# Minibinder contacts on a Cyclobacterium response regulator

This site on a Cyclobacterium response regulator transcription factor poses a problem of mixed chemistry. Leucine, isoleucine, proline and aromatic side chains lie among charged groups and exposed backbone, so a binder must cover nonpolar surface without stranding polar atoms. All structures and binding effects described here come from prediction, not from laboratory tests.

Target sequence: MKSGYRLFAIDDEPSVLLIIQHYFKEKFDVKVFSKPADAIAVMHEGNLPDIIICDLNMPDINGSEFVEFIRSSGFFAEIPLIVLSATESSEKKIDILNLGADDFMVKPFNPKELEARINSILRRSGKLAMESING

Starting binder, 77 residues: EEEEEEISEEELEGLSFEELLALAQALIYARENGNPPVSKEAIERVMRVIRKYAERNPEDREFLEELLSWLDQIEKQ

Computed backbone of the complex, before any changes:
């Protein structure tokens, strides 16, 4: 059973993608990508996510470049975006948030904490509104 | 021997599912980057705890077996 919301996860580490896919598969329509270019291609075909989880340290297009791309695109600019990083650096965190990421998390991550952050962002964006108000 | 880097099996069995997943991430990352050093015994201990969890939780078994495959690969390096 799925919420109807789409989650894209982009990370070159297969175990991270495995964990996100399994943990969120009953809550979201999850699609995982090892390369940001593949996610971008899917988005250009009109298959847009409701939220993106993106690794900071990727070899071809890093997370900073990805955030800039998303935020500078007319069609993608408002997509909620969480960046994952293997290192905790105040400078990198500040830079990523200033580029327009909605949140920043340090790996290794707790999937329950990631879920809480996703839900918080979706509530503020108006995407996750009425799960418990149906009455 | 680097005992301060080894987590007892009892401590591991006290972790939640999500905490075990975070620990597996940390072990894979550390081994792939060579820092911090992680003993084969520490990896084996985590694998045993994950395997016990998979036996008790059939809906997670296939996923956990795949995660164990990744941990097994890093142990053998």
């Amino acid at each position: 059973m799925k919420s109807g919301y789409r989650l894209f996860a982009i990370d070159d580490e297969p175990s991270v993608l495995l964990i996100i896919q399994h943990y969120f598969k009953e809550k979201f329509d999850v699609k995982v990508f090892s390369k940001p270019a593949d996610a971008i291609a899917v988005m250009h075909e009109g298959n847009l996510p409701d939220i993106i989880i993106c690794d900071l340290n990727m070899p071809d297009i890093n997370g900073s470049e990805f955030v800039e791309f998303i935020r500078s695109s007319g069609f993608f600019a408002e997509i909620p975006l969480i960046v994952l990083s293997a290192t905790e650096s105040s400078e990198k965190k500040i830079d990523i948030l200033n580029l327009g990421a909605d949140d920043f998390m340090v790996k290794p991550f707790n999937p329950k904490e990631l879920e809480a952050r996703i839900n918080s962002i979706l509530r503020r964006s108006g995407k996750l509104a009425m799960e418990s108000i149906n009455g | 021997e680097e005992e301060e880097e080894e987590i007892s099996e009892e401590e591991l069995e006290g972790l939640s599912f999500e905490e075990l997943l975070a620990l597996a991430q940390a072990l894979i990352y550390a081994r792939e980057n060579g820092n911090p050093p992680v003993s084969k015994e520490a990896i084996e201990r985590v694998m045993r705890v994950i395997r016990k969890y998979a036996e008790r939780n059939p809906e997670d078994r296939e996923f956990l077996e795949e995660l164990l495959s990744w941990l097994d690969q890093i142990e053998k390096q």

The binder meets the target through its second and fourth helices. Each mutant is built on and compared with the working design, the best so far, and its mutations are kept only where stated.

## The target's helical face and a binder loop

The first mutant is D60L/F63L. Binder D60 hydrogen-bonds to target H22, and F63 packs against target L18, I19 and H22. Introduced into the binder, the pair gives a predicted affinity that is severely compromised. No reliable pose emerges. Losing a hydrogen bond and shrinking a nonpolar contact could both contribute.

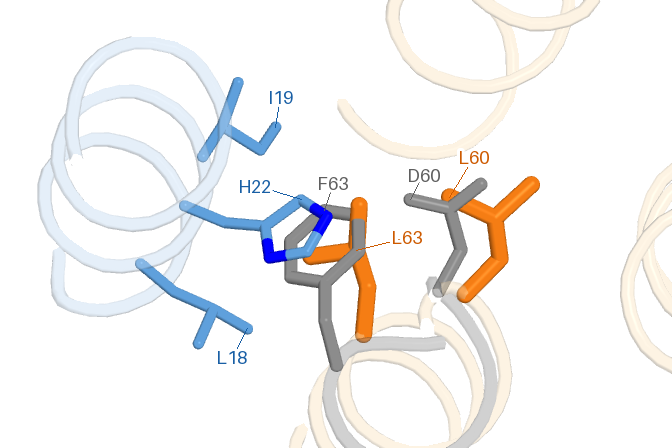
D60L/F63L laid onto the earlier pose near target L18, I19 and H22, with old side chains gray, new ones orange and target residues blue. Throughout, dashed lines are the polar contacts of just the one model drawn; only those that persist from model to model count as bonds in the text.

Binder E18, the site of E18L, hydrogen-bonds to target Y23 and rests against Y23 and P111. Swap in leucine and the design is expected to bind far more weakly. Its placement becomes uncertain. Leucine can pack but cannot accept a hydrogen bond, suggesting that the carboxylate matters.

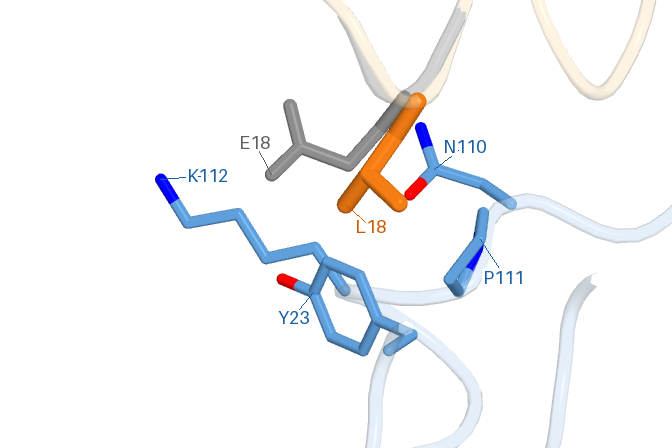
E18L laid onto the earlier pose beside target Y23, N110, P111 and K112.

S39T alters a binder loop residue with no persistent target contact. Following this mutation, the modelled complex is about equally stable. Threonine also stays off the target, so its extra methyl probably has little to influence.

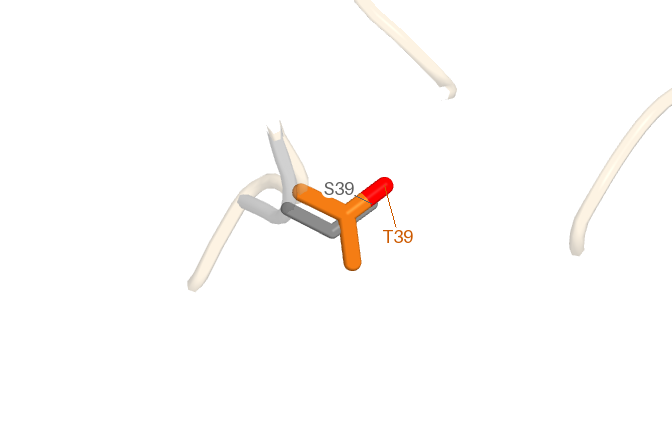
S39T, with no target residue close enough to draw.

In E59M/F63Q, binder E59 only grazes target H22, while F63 covers L18, I19 and H22. The predicted affinity is badly compromised, and the binder has no dependable pose. A polar amide seems ill suited to this largely nonpolar patch, although the methionine may share responsibility.

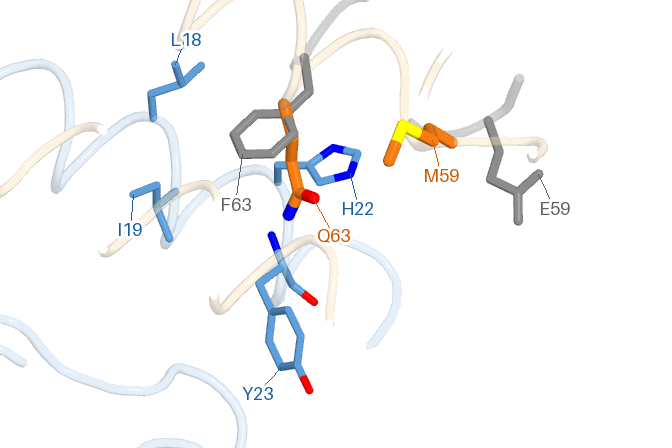
E59M/F63Q laid onto the earlier pose near target L18, I19, H22 and Y23.

## The target's loops and the rim

Q25D changes a binder glutamine that lies against target I19, P108 and F109 and hydrogen-bonds to the F109 backbone. When it is introduced, the computed complex is much weaker, with no convincing arrangement. Aspartate is shorter, charged and lacks an amide donor, so it probably cannot reproduce either the packing or the backbone bond.

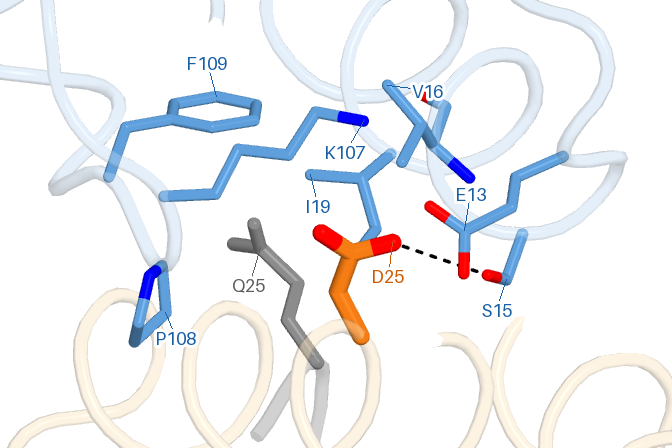
Q25D among target S15, I19, P108, F109 and their neighbors.

F17Y adds a hydroxyl to a binder ring that just brushes target H22. In silico, affinity declines relative to the working design. Tyrosine makes the same marginal contact, leaving the loss unexplained.

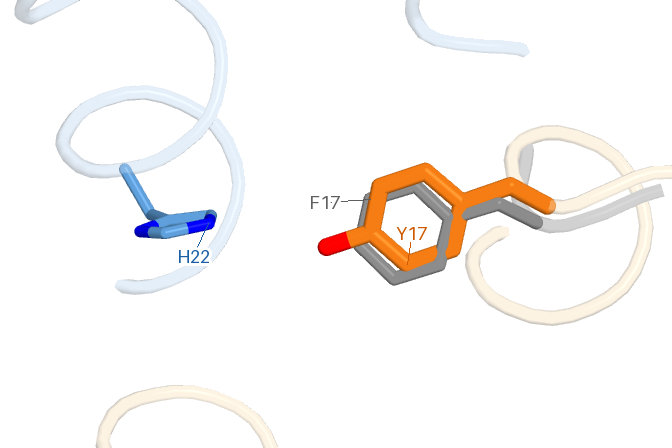
F17Y beside target H22.

E32K reverses a binder charge that sits close to the like charge of target E13. The mutation gives an improved predicted affinity. K32 forms a salt bridge with E13, so the gain likely comes from replacing repulsion with attraction. This mutant becomes the working design.

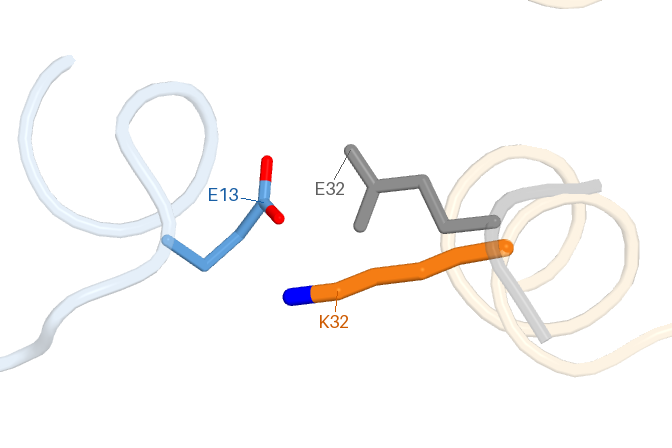
E32K beside target E13.

## The binder's fourth helix and its surroundings

D60Y replaces the binder aspartate that hydrogen-bonds to target H22. With this swap, the design ends up a much weaker binder in the prediction. Tyrosine finds no lasting target contact, apparently giving up the bond for nothing in return.

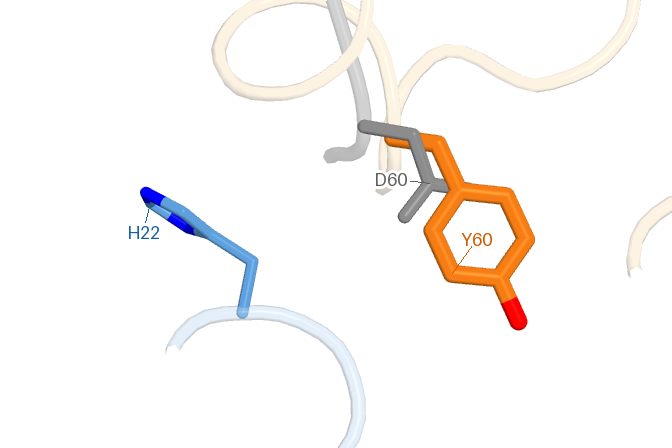
D60Y near target H22.

L67V shortens a binder side chain that, in the working design, lightly touches target L18 and I19. Following the change, the complex is predicted to be far less stable. Valine grazes only L18, while binder Y29 gains contact with target K107, and W70 with target S15 and L18. Those gains do not explain the loss, which may reflect valine's shorter reach or poorer fit to a helix.

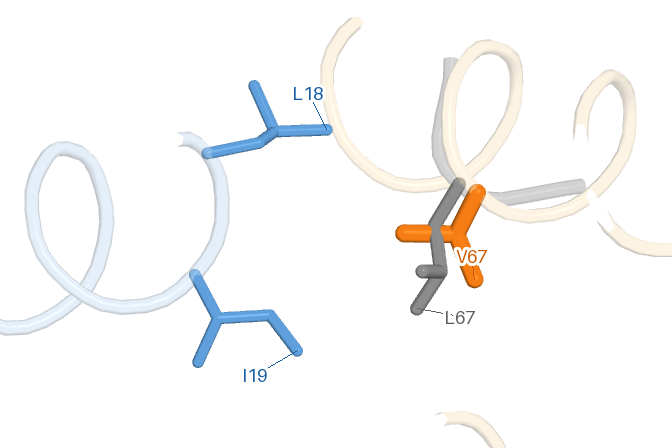
L67V near target L18 and I19.

A26G/F63Y changes both contacting helices: binder A26 sits against target P108, and F63 against L18, I19 and H22. Expected affinity is heavily compromised, and no trustworthy pose is found. Glycine may loosen the helix and the tyrosine hydroxyl may be awkward to bury, but their effects cannot be separated.

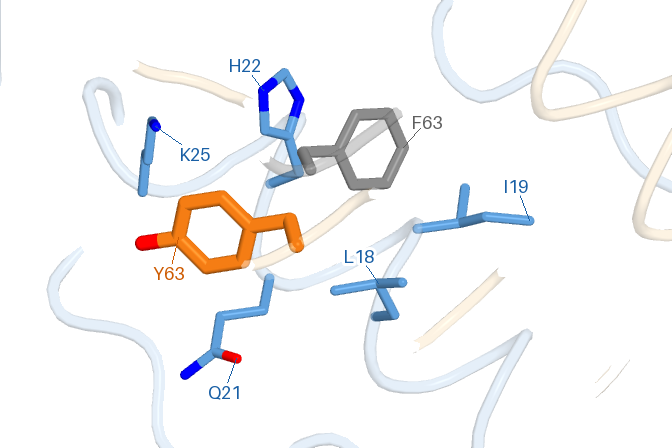
F63Y near target L18, I19, Q21, H22 and K25.

W70H puts a smaller, more polar ring where binder tryptophan rests on target P14. When it is introduced, the modelled complex is tighter. Histidine also rests on P14, so the contacts offer no clear reason, though this spot may simply suit less bulk. W70H joins the working design.

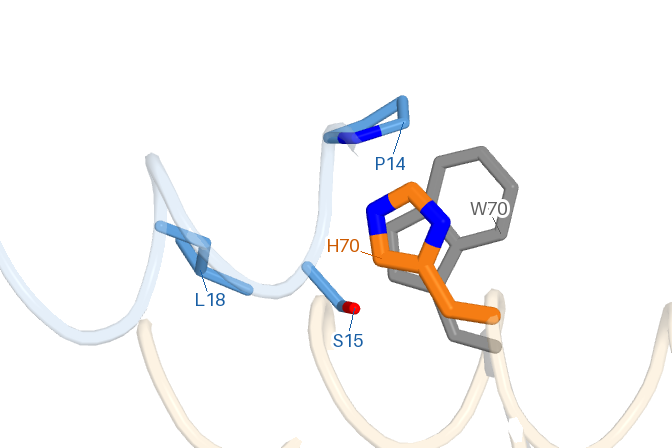
W70H near target P14, S15 and L18.

In A22V/D60E, binder A22 skims target P108, F109 and N110, while D60 hydrogen-bonds to target H22. In silico, affinity improves over the working design. V22 packs against P108 and N110, and E60 retains the H22 bond. Binder F17 gains contact with target Y23, while binder L21 loses target P111. Fuller packing with a preserved acidic partner for H22 is a plausible explanation, but neither mutation can be credited alone. Both are carried forward.

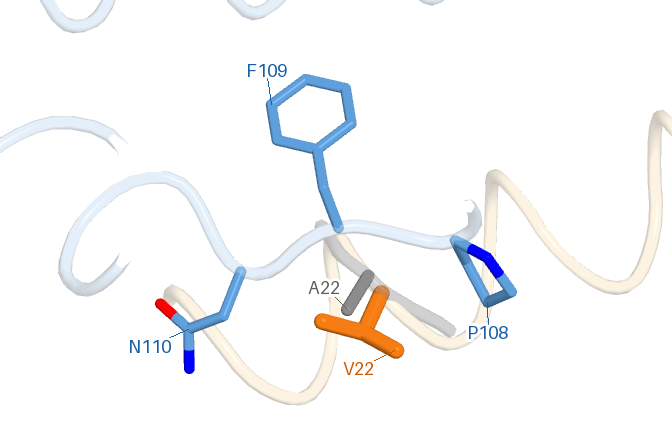
A22V beside target P108, F109 and N110.

## The edges of the contact surface

K32F replaces the binder lysine paired with target E13. Introduced into the working design, it compromises the predicted affinity. Phenylalanine makes no steady contact, binder F17 leaves target Y23, and H70 picks up target S15. The missing salt bridge is the likely cost, consistent with the earlier benefit of lysine.

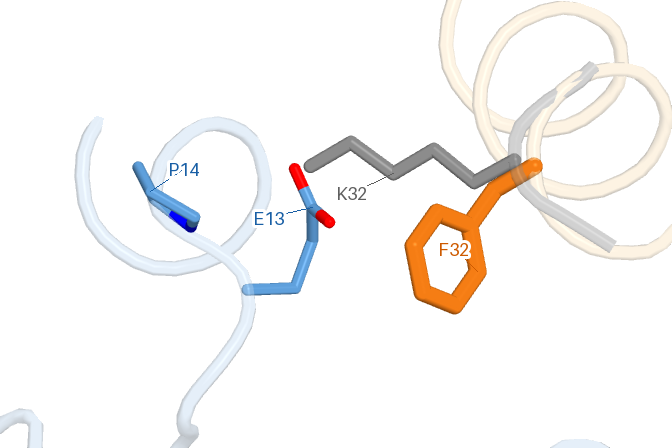
K32F near target E13 and P14.

E66R reverses the charge of a binder residue lying against target L18. Swap it in and the design is expected to bind much like the working design. Arginine still packs on L18; binder L67 loses that contact, and H70 gains target S15. The contact probably uses the methylene groups common to both side chains, making charge secondary.

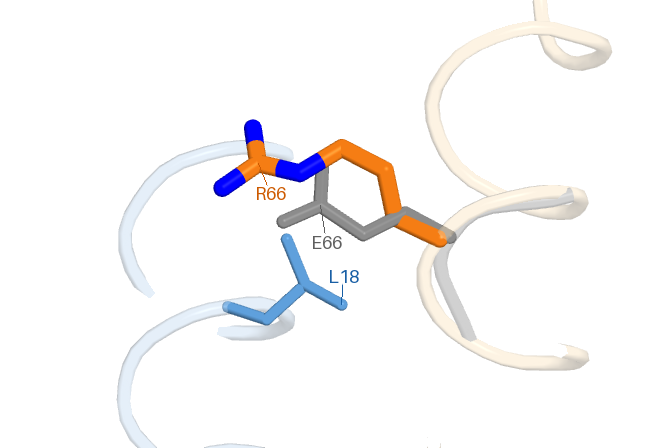
E66R beside target L18.

## The binder's second helix

L21Q/A26I alters binder L21, which packs against target I19, and A26, now only lightly touching target P108. Following these mutations, the computed complex is much less stable. Q21 still meets I19 and I26 packs on P108, but binder F17 loses target Y23. A polar group beside I19 or crowding at P108 could be responsible.

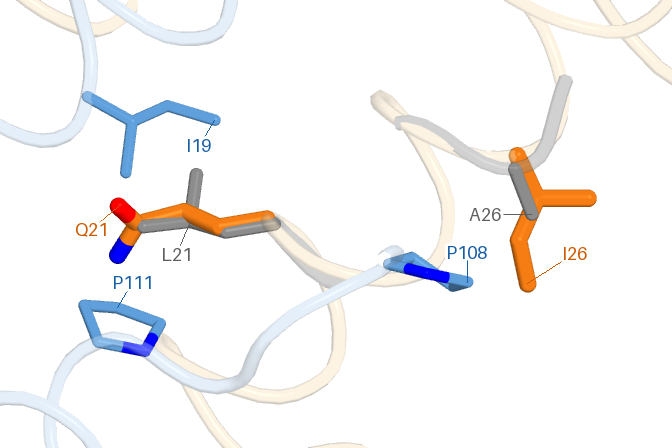
L21Q/A26I near target I19, P108 and P111.

In V22L/I28E, binder V22 rests on target P108 and N110, and I28 grazes target E13 and S15. Predicted affinity is greatly compromised. L22 adds contact with target F109, and E28 packs against and hydrogen-bonds to S15. Binder E18 also gains target N110, and L67 gains S15. However, E28 brings negative charge near E13 and the binder's K32 salt bridge disappears. That may outweigh the added contacts, although the larger leucine could also contribute.

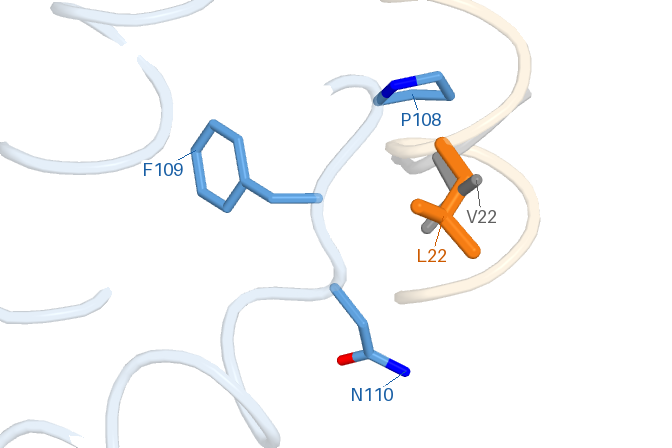
V22L beside target P108, F109 and N110.

E18Y/L21I replaces binder E18, which hydrogen-bonds to target Y23 and packs on Y23 and P111, and binder L21, which contacts target I19. With both introduced, the modelled complex is far weaker. Y18 packs against target Y23, P111 and K112, and I21 against I19 and P111, but the hydrogen bond and binder F17's contact with Y23 are gone. As with E18L, packing seems a poor substitute for the carboxylate, though isoleucine's part is unresolved.

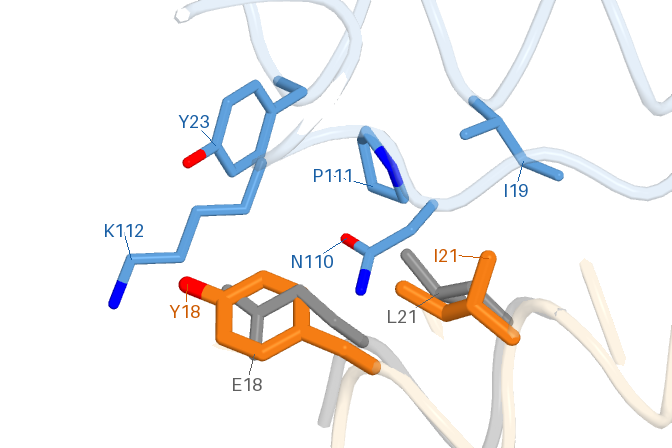
E18Y/L21I near target I19, Y23, N110, P111 and K112.

Q25S/E60R changes two binder hydrogen-bonding residues: Q25, which bonds to the target F109 backbone and packs on I19, P108 and F109, and E60, which bonds to target H22. In silico, affinity falls far below that of the working design, and no credible pose remains. Serine may be too short, and arginine cannot accept a hydrogen bond as glutamate can. Either could account for the loss.

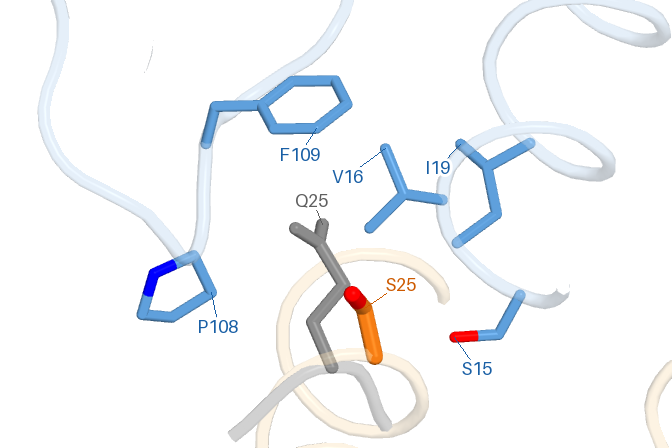
Q25S near target S15, V16, I19, P108 and F109.

## What the target asks of a binder

The best design carries A22V/E32K/D60E/W70H. It is predicted to bind far better than the starting design, with a confidently modelled interface.

Final sequence: EEEEEEISEEELEGLSFEELLVLAQALIYARKNGNPPVSKEAIERVMRVIRKYAERNPEEREFLEELLSHLDQIEKQ

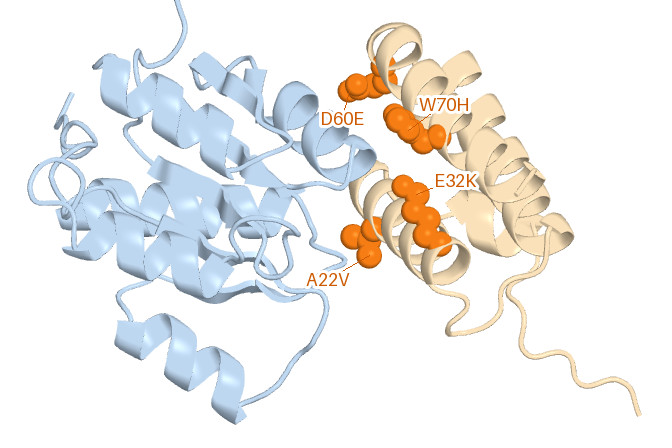
The whole final complex, with the target pale blue, the binder pale orange and side chains that differ from the start as orange spheres.

The predictions favor nonpolar packing framed by specific polar partners. Binder F63 covers target L18, I19 and H22, supported by binder L21 on I19 and L67 on L18. Phenylalanine is the safest choice at 63, although its replacements all come with a second mutation. Binder F17 meets target Y23, V22 meets P108 and N110, and Y29 meets A86.

Around this packing, the favored binder residues are glutamate at 18 for target Y23, glutamine at 25 for the F109 backbone, lysine at 32 for E13 and an acid at 60 for H22. Histidine is preferred to tryptophan at binder position 70, while 66 accepts either charge tried and 39 tolerates threonine.

The predictions argue against negative charge near target E13, shorter side chains at binder positions 25 and 67, a hydroxyl on binder F17, and trading the hydrogen bonds at binder positions 18 and 60 for bulk, even when a mutant appears to touch more of the target.